The target is bacterial guanylate kinase.

Target sequence: MKILQKQAPKIFLISGPSGVGKDSIVEEIRKIYTDFHFVITAVTRTKRNDEIDGKNHFFVTEDKFNEMIKNDELIEWSKVYKNYYGVPKNQIDKPISENRSVLIRVDVQGAEKIKSKIPSVITIFIKPENFDQIEKHLSSRGENSKEDINTRIGAAKREIELSKNFDYVITNQEGNIQLVIDKVKDIIVKNLEI

Starting binder sequence: QELTPLEQAFKEKAELLKEIEEAQAKYGSEKIKELQAEFRKYWKQILESYLTGAYVDDEDEMADAMADALSDHREELRKILEELQ

A model of the two together, with the target as the first chain:
């Protein structure tokens, strides 16, 4: 006999520019919500030696990726240089059918596309307290030119402007990633209590 | 002292652009000019796509794309220079 009724599964989406600690936040959420499914993307790039097919990504050929596009098997996809990256529909549909909530990491444009197709998705944007945080993080990576840093800052500013349409926007105060994690947890609890 | 993949990519970008500029000054080739324009376009695209990337906030993903673009354009420069000699 089940003691507790499971709540309806939900789809959560986290986005934010590089340097706001998004990966650390997601990894902490993974440790807490072990029943969640964390979306695994399909990619056409070569697998690195420390990566595991089906865990880090689904590593597929370009021909297979094009087949997935033709068969409408991807909810969202993009191409960066010569490689394709996409979110398989079954990474959402299957866990939901198994009564598991889903977490998606994606950029703002991908979030917009997914929200248009699945209006019930709960979108969370994590933004920096100020752009000095992002610039400092980018500069610490060595020999970035000012042009390259400015290009990345400009992209981050455009993402933050677009984030105004997200369901939740959380500011990451410098040096306090735990507060962001706590706010994400509060959002998850709030949306699952129905 | 070991560079991260991303640090290595930025270092190699500077080296490749310098090589391209020197080659253009020496030969004045339309193929070298086109190579430079194509490389700068893709480099910008990669930089912007990492921050807008769909799938992970993962510097390794950006570094991989950069390494591929660097390798491809360095090889193309080599081929052009062999033809000009």
């Amino acid at each position: 006999m089940k003691i507790l009724q499971k709540q309806a599964p939900k789809i959560f989406l986290i986005s934010g520019p590089s340097g706001v600690g998004k990966d650390s936040i997601v990894e902490e959420i993974r440790k807490i919500y072990t029943d969640f499914h964390f979306v695994i993307t399909a990619v056409t790039r070569t697998k690195r030696n420390d990566e595991i097919d089906g865990k880090n990504h689904f590593f597929v050929t370009e021909d297979k990726f094009n087949e997935m596009i033709k068969n409408d098997e991807l909810i969202e996809w993009s191409k960066v240089y010569k490689n394709y990256y996409g979110v398989p529909k079954n990474q959402i549909d299957k866990p939901i059918s198994e009564n598991r909530s889903v977490l998606i990491r994606v950029d703002v444009q991908g979030a917009e596309k997914i929200k248009s197709k699945i209006p019930s998705v709960i979108t969370i944007f994590i933004k920096p307290e100020n752009f000095d945080q992002i610039e400092k993080h980018l500069s610490s990576r060595g020999e970035n030119s000012k042009e390259d840093i400015n290009t990345r800052i400009g992209a981050a500013k455009r993402e933050i402007e677009l984030s105004k349409n997200f369901d939740y926007v959380i500011t990451n105060q410098e040096g306090n990633i735990q507060l962001v994690i706590d706010k994400v947890k509060d959002i998850i609890v709030k949306n699952l209590e129905i | 002292q070991e560079l991260t993949p991303l640090e290595q990519a930025f270092k190699e970008k500077a080296e490749l652009l310098k090589e391209i500029e020197e080659a253009q000054a020496k030969y004045g080739s339309e193929k070298i000019k086109e190579l430079q324009a194509e490389f700068r376009k893709y480099w910008k695209q990669i930089l912007e796509s990492y921050l807008t990337g769909a799938y992970v906030d993962d510097e390794d993903e950006m570094a991989d794309a950069m390494a591929d673009a660097l390798s491809d354009h360095r090889e193309e420069l080599r081929k052009i220079l062999e033809e000009l000699q």

All structures here, and every verdict on whether a swap helps, harms or preserves binding, are computed rather than measured.

## Mutant 1: E7Q

Is the E7Q mutant worth synthesizing if the goal is tighter binding?

Prediction: Probably not; binding looks unchanged. E7, in the binder's first helix, only grazes target S140, R141 and G142, and the neutral glutamine finds no lasting partner. The charge seems to matter little here. The starting design remains the incumbent, the best so far and the base for the next swap.

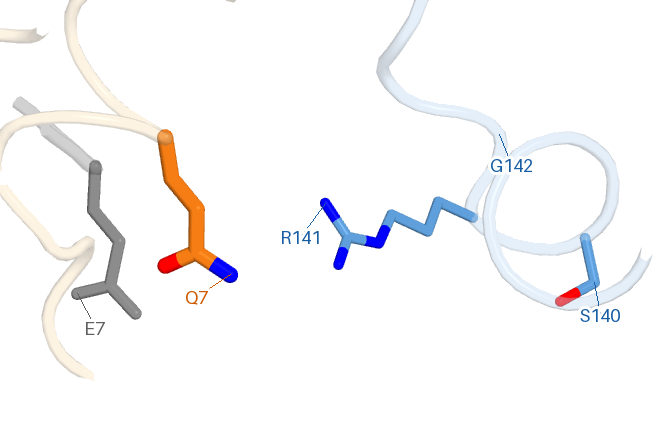
E7Q beside target S140, R141 and G142, with the old side chain in gray, the new one in orange and target residues in blue. These views use one predicted model apiece and draw its polar contacts as dashes; some don't hold up in repeat predictions, and the text doesn't count them.

## Mutant 2: E48P

How would you characterise the binding outcome of E48P?

Prediction: Impaired binding. E48, in the binder's second helix, rests against target T151 and forms a salt bridge with target R158. The mutant has no reliable modelled pose, so its contacts are unknown. Proline cannot supply the salt bridge and tends to disrupt helices, and either could explain the loss. E48 stays.

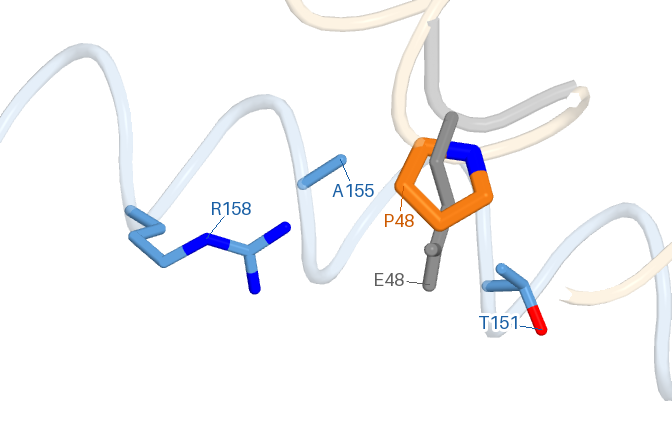
E48P with target T151, A155 and R158.

## Mutant 3: A69L

If the A69L mutant were made, would it lose grip on the target?

Prediction: No, its grip would tighten. Both side chains reach target Y81 from the binder's third helix, but the larger leucine probably covers the aromatic ring better. Elsewhere, binder Q45 gains contacts with target V80 and the K79 backbone, while some others disappear, including binder M62 against target R152. This mutant becomes the incumbent.

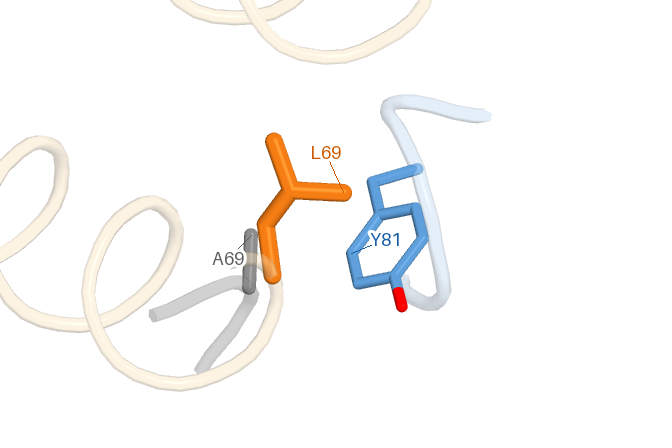
A69L beside target Y81.

## Mutant 4: K44F and E61D

Would K44F together with E61D be a step backward for this binder?

Prediction: No, more like standing still. In the second helix, phenylalanine keeps the lysine's contact with target T151 and adds target E147. In the third, aspartate keeps the salt bridge to target R45 and adds one to R48. Binder E48, meanwhile, slips off target T151. The added contacts bring no apparent net benefit, and neither swap is kept.

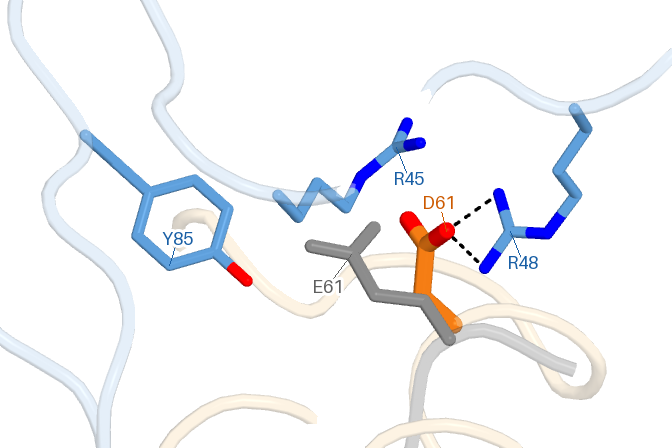
E61D with target R45, R48 and Y85.

## Mutant 5: I46D

Would I46D be worth making to get a tighter binder?

Prediction: No, it probably binds worse. Binder I46 lies against target Y81 from the second helix, whereas aspartate only skims V80 and Y81. Neighbouring binder Q45 also loses its contacts with target K79 and V80. A short, charged side chain seems a poor substitute for hydrophobic packing, so I46 stays.

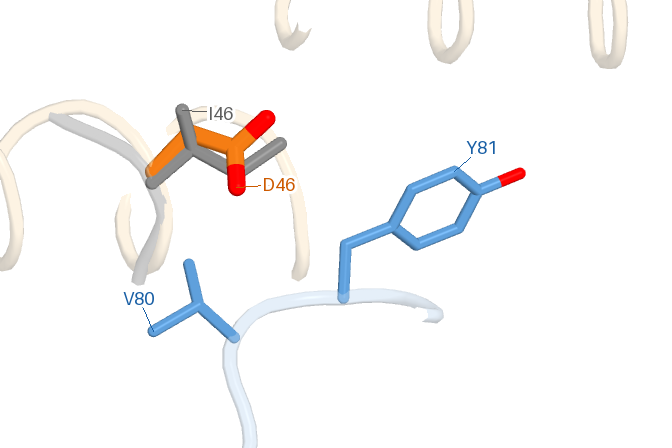
I46D near target V80 and Y81.

## Mutant 6: F10Q and Y55M

What is the binding outcome of combining F10Q and Y55M?

Prediction: Unchanged binding. In the first helix, both phenylalanine and glutamine merely brush the target around N144 and D148. In the binder's loop between the second and third helices, methionine keeps the tyrosine's packing against target Y85 but gives up target T41 and the hydrogen bond to E76. The contacts do not explain why this costs so little. The incumbent stands.

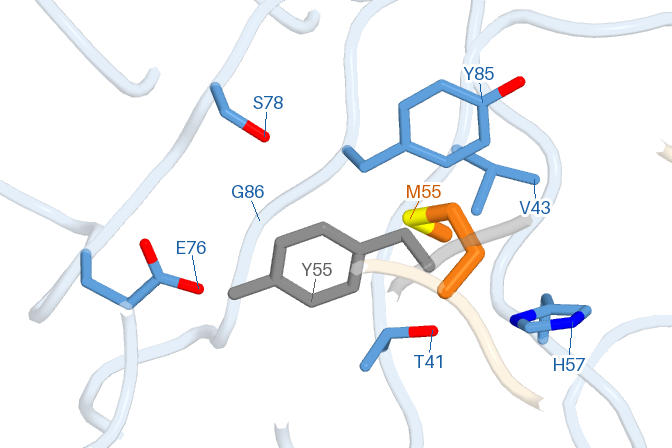
Y55M among target residues including T41, E76 and Y85.

## Mutant 7: M62A and H73F

Would a binder carrying M62A and H73F lose its grip?

Prediction: No, it would hold more tightly. Both swaps lie in the third helix. Binder position 62 has no stable target contact before or after, while position 73 meets target Y81 in both forms. The less polar phenylalanine may suit that ring better than histidine, but neither swap is tested alone, so the credit cannot be assigned. Both pass into the new incumbent.

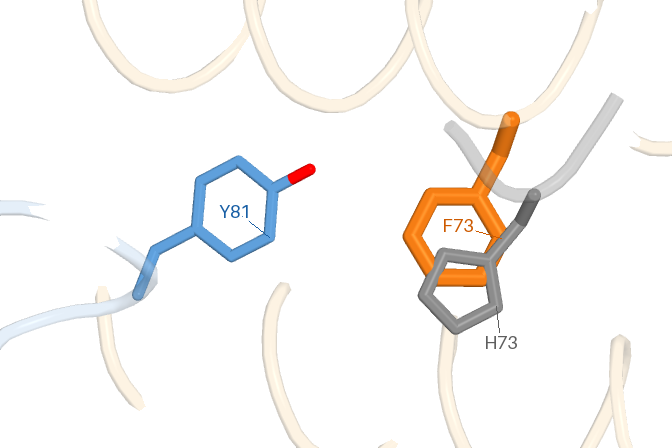
H73F beside target Y81.

## Mutant 8: E19A

Would E19A set this binder back?

Prediction: No, it would stay level. Neither glutamate nor alanine at this first-helix position keeps in touch with the target. Both are comfortable in helices, which may be why the swap makes little difference. It is not carried forward.

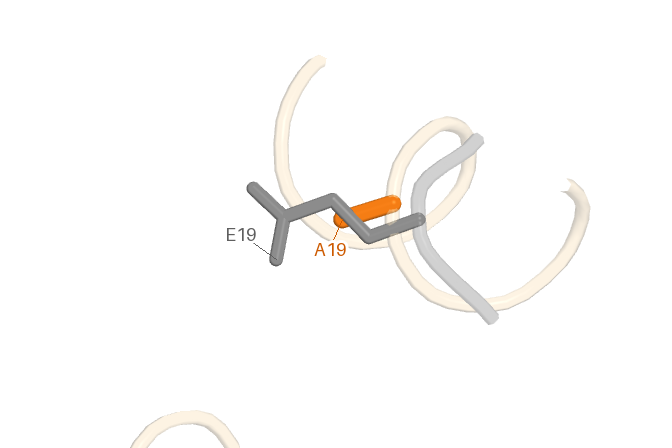
E19A, with no target residue close enough to draw.

## Mutant 9: R40K

Is R40K worth synthesizing for stronger binding?

Prediction: Probably not; binding looks much the same. From the binder's second helix, arginine and lysine each lean on target E147 and form a salt bridge with it. Either positive side chain appears adequate, although binder F10 loses contact with target D148 in the mutant. R40 stays.

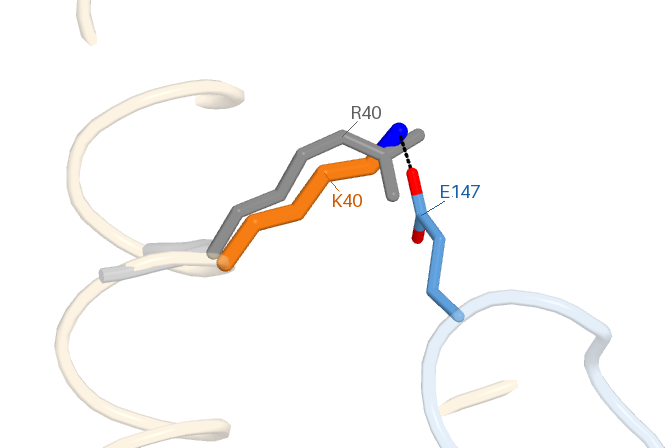
R40K beside target E147.

## Mutant 10: Q8K

How would you describe the effect of Q8K on binding?

Prediction: Unchanged binding. This first-helix position has no regular target partner as glutamine or lysine, so the added charge presumably has nothing to pair with across the interface. The incumbent is retained.

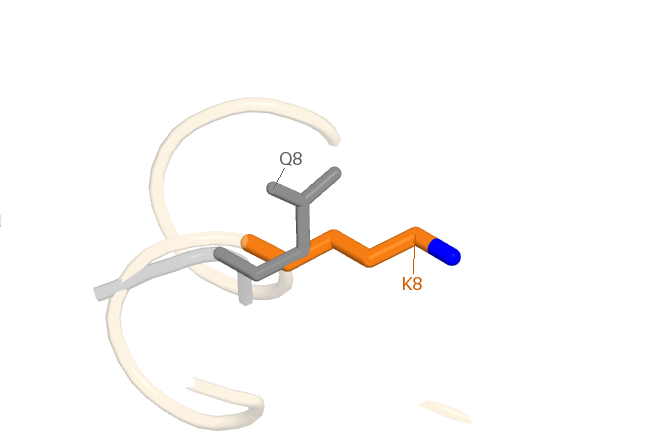
Q8K, with no target residue near enough to show.

## Mutant 11: T52S

If T52S were made, would its hold on the target loosen?

Prediction: No, its grip would stay the same. T52, at the end of the binder's second helix, sits against target E159. Serine, a methyl group smaller, makes only glancing contacts there. Binder E2, L3 and E7 gain contacts with target R141, which might compensate. The swap is set aside.

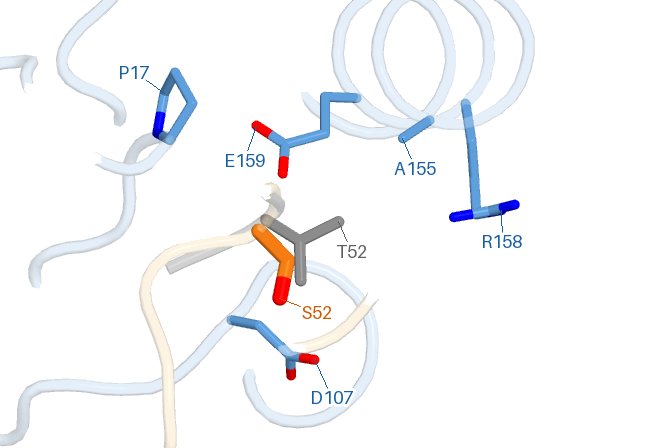
T52S with target P17, D107, A155, R158 and E159.

## Mutant 12: E61D

Would E61D on its own be a step backward?

Prediction: No, it amounts to standing still. In the incumbent's third helix, E61 already forms salt bridges with target R45 and R48. The shorter aspartate preserves both, though it stops packing against R45 and sits near the like charge of target E51. Charge seems to count for more than length here, in keeping with mutant 4. E61 stays.

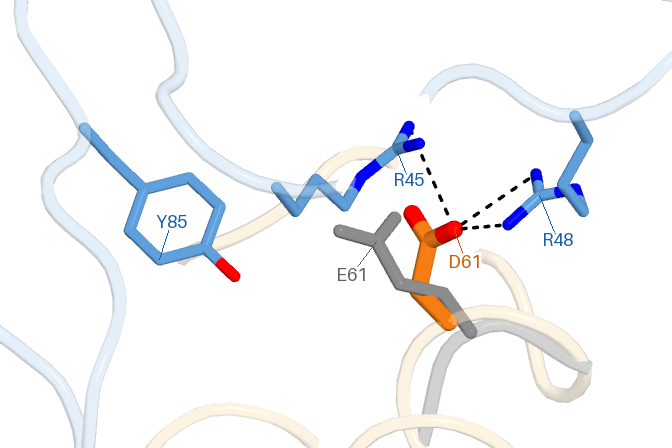
E61D near target R45, R48 and Y85.

## Mutant 13: G53K and D57T

Is the G53K and D57T mutant worth making if tighter binding is the aim?

Prediction: No, it likely binds worse. Both swaps are in the binder's loop. Lysine forms a salt bridge with target D107, which glycine hardly reaches, and threonine removes a negative charge close to target D23. Both sound helpful, yet binder K13, R40 and Y50 lose contacts with target S145, E147 and S18, respectively. The bulky lysine may shift how the binder sits, but either swap could be responsible. Neither is kept.

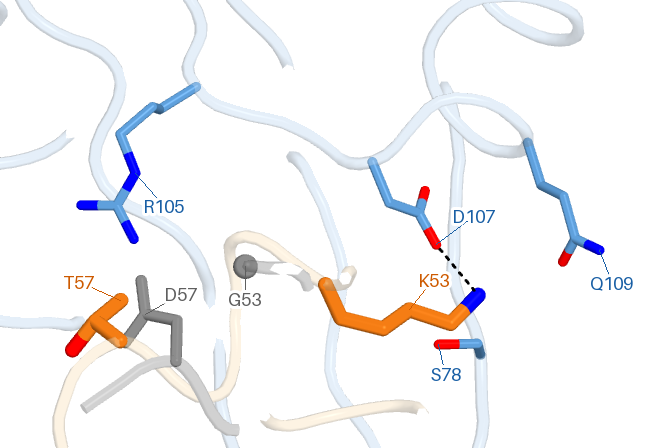
G53K and D57T near target S78, R105, D107 and Q109, with the old binder laid onto the new pose.

## Mutant 14: F73Y

What binding outcome would you expect from F73Y?

Prediction: Unchanged binding. Tyrosine meets target Y81 from the third helix, as phenylalanine does. The shared six-membered ring probably does the work, with the hydroxyl tolerated but adding little. The incumbent keeps F73.

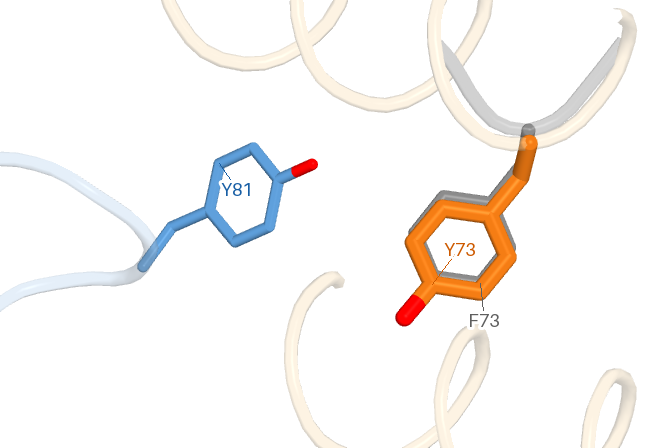
F73Y beside target Y81.

## Mutant 15: I46W

Would the I46W mutant lose grip on the target?

Prediction: Yes, its grip would loosen greatly. Isoleucine's packing against target Y81 disappears, and tryptophan makes no steady contact in its place. Binder Y55 also loses target E76 and S78, while binder Y50 and V56 pick up contacts elsewhere, suggesting that the large ring rearranges the interface. Taken with I46D, this implies that the second-helix site needs a suitable size as well as hydrophobicity. I46 stays.

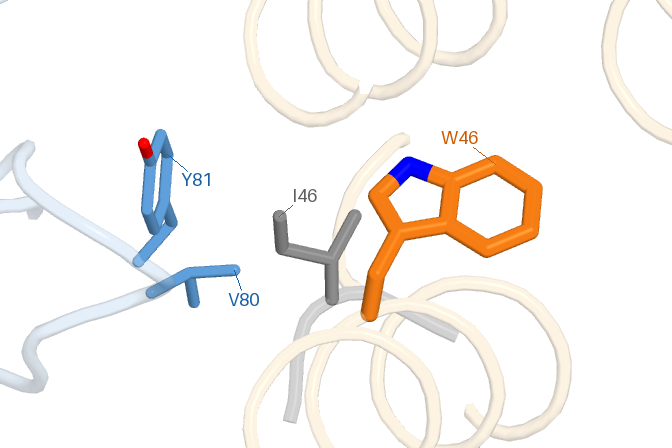
I46W near target V80 and Y81.

## Mutant 16: F10E and D72Y

Would F10E with D72Y move this binder backward?

Prediction: Yes, binding worsens. In the first helix, F10 rests on target D148; glutamate puts a like charge beside it, although it gains a salt bridge to target R152. In the third helix, D72 has a hydrogen bond to target Y81 and a salt bridge to K82, and tyrosine keeps neither. Binder F73 also comes off Y81. Either swap could account for the decline, and both are dropped.

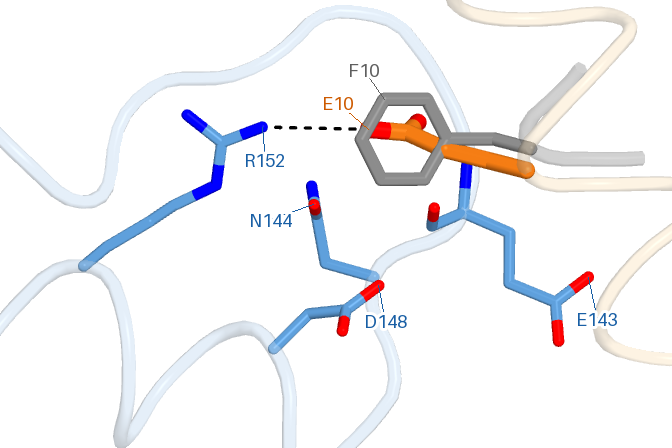
F10E with target E143, N144, D148 and R152.

## Mutant 17: A54G

Does A54G merit synthesis if the goal is tighter binding?

Prediction: Yes, it is likely worth it. A54, in the binder's loop, presses against target D107, while glycine scarcely touches it. The contacts alone do not explain the gain, though glycine may relieve crowding or allow a more favorable backbone shape. This mutant becomes the incumbent.

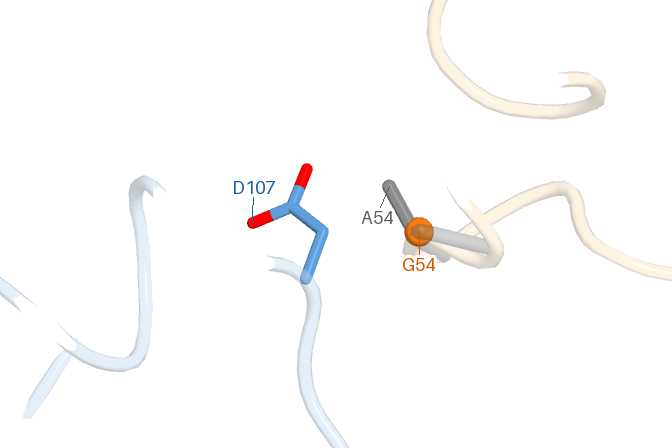
A54G beside target D107.

## What the target wants from a binder

The best design overall carries A54G, M62A, A69L and H73F, and is predicted to bind far better than the start.

Final binder sequence: QELTPLEQAFKEKAELLKEIEEAQAKYGSEKIKELQAEFRKYWKQILESYLTGGYVDDEDEAADAMADLLSDFREELRKILEELQ

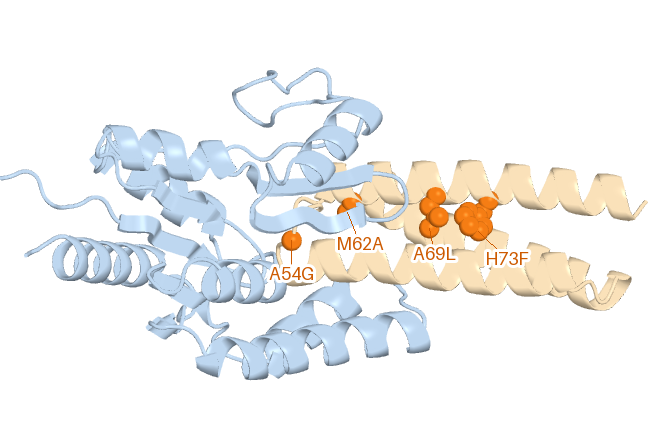
The final complex, with the target in pale blue, the binder in pale orange and side chains that differ from the start as orange spheres.

The predictions favor a well-fitted hydrophobic cluster around target Y81: isoleucine at binder position 46, leucine at 69 and phenylalanine or tyrosine at 73. Binder Y42 adds packing there, and Q45 and D72 add hydrogen bonds. In the binder's loop, glycine is preferred to alanine at 54, while position 55 covers target Y85 as either tyrosine or methionine. Binder L47 and L51, never varied, lie along the target helix bearing T151.

Around these patches, the modelled interface pairs opposite charges. Acidic binder residues 48, 58, 59, 61 and 72 face target R158, R48, R141, R45 and K82, respectively, and basic residues 13 and 40 face target D148 and E147. Either acid serves at 61, and either arginine or lysine at 40.

The predictions argue against proline at binder position 48 and against aspartate or, especially, tryptophan at 46. They also disfavor G53K with D57T and F10E with D72Y, each judged only as a pair. Swaps at binder positions 7, 8 and 19, at or beyond the edge of the interface, offer little expected gain.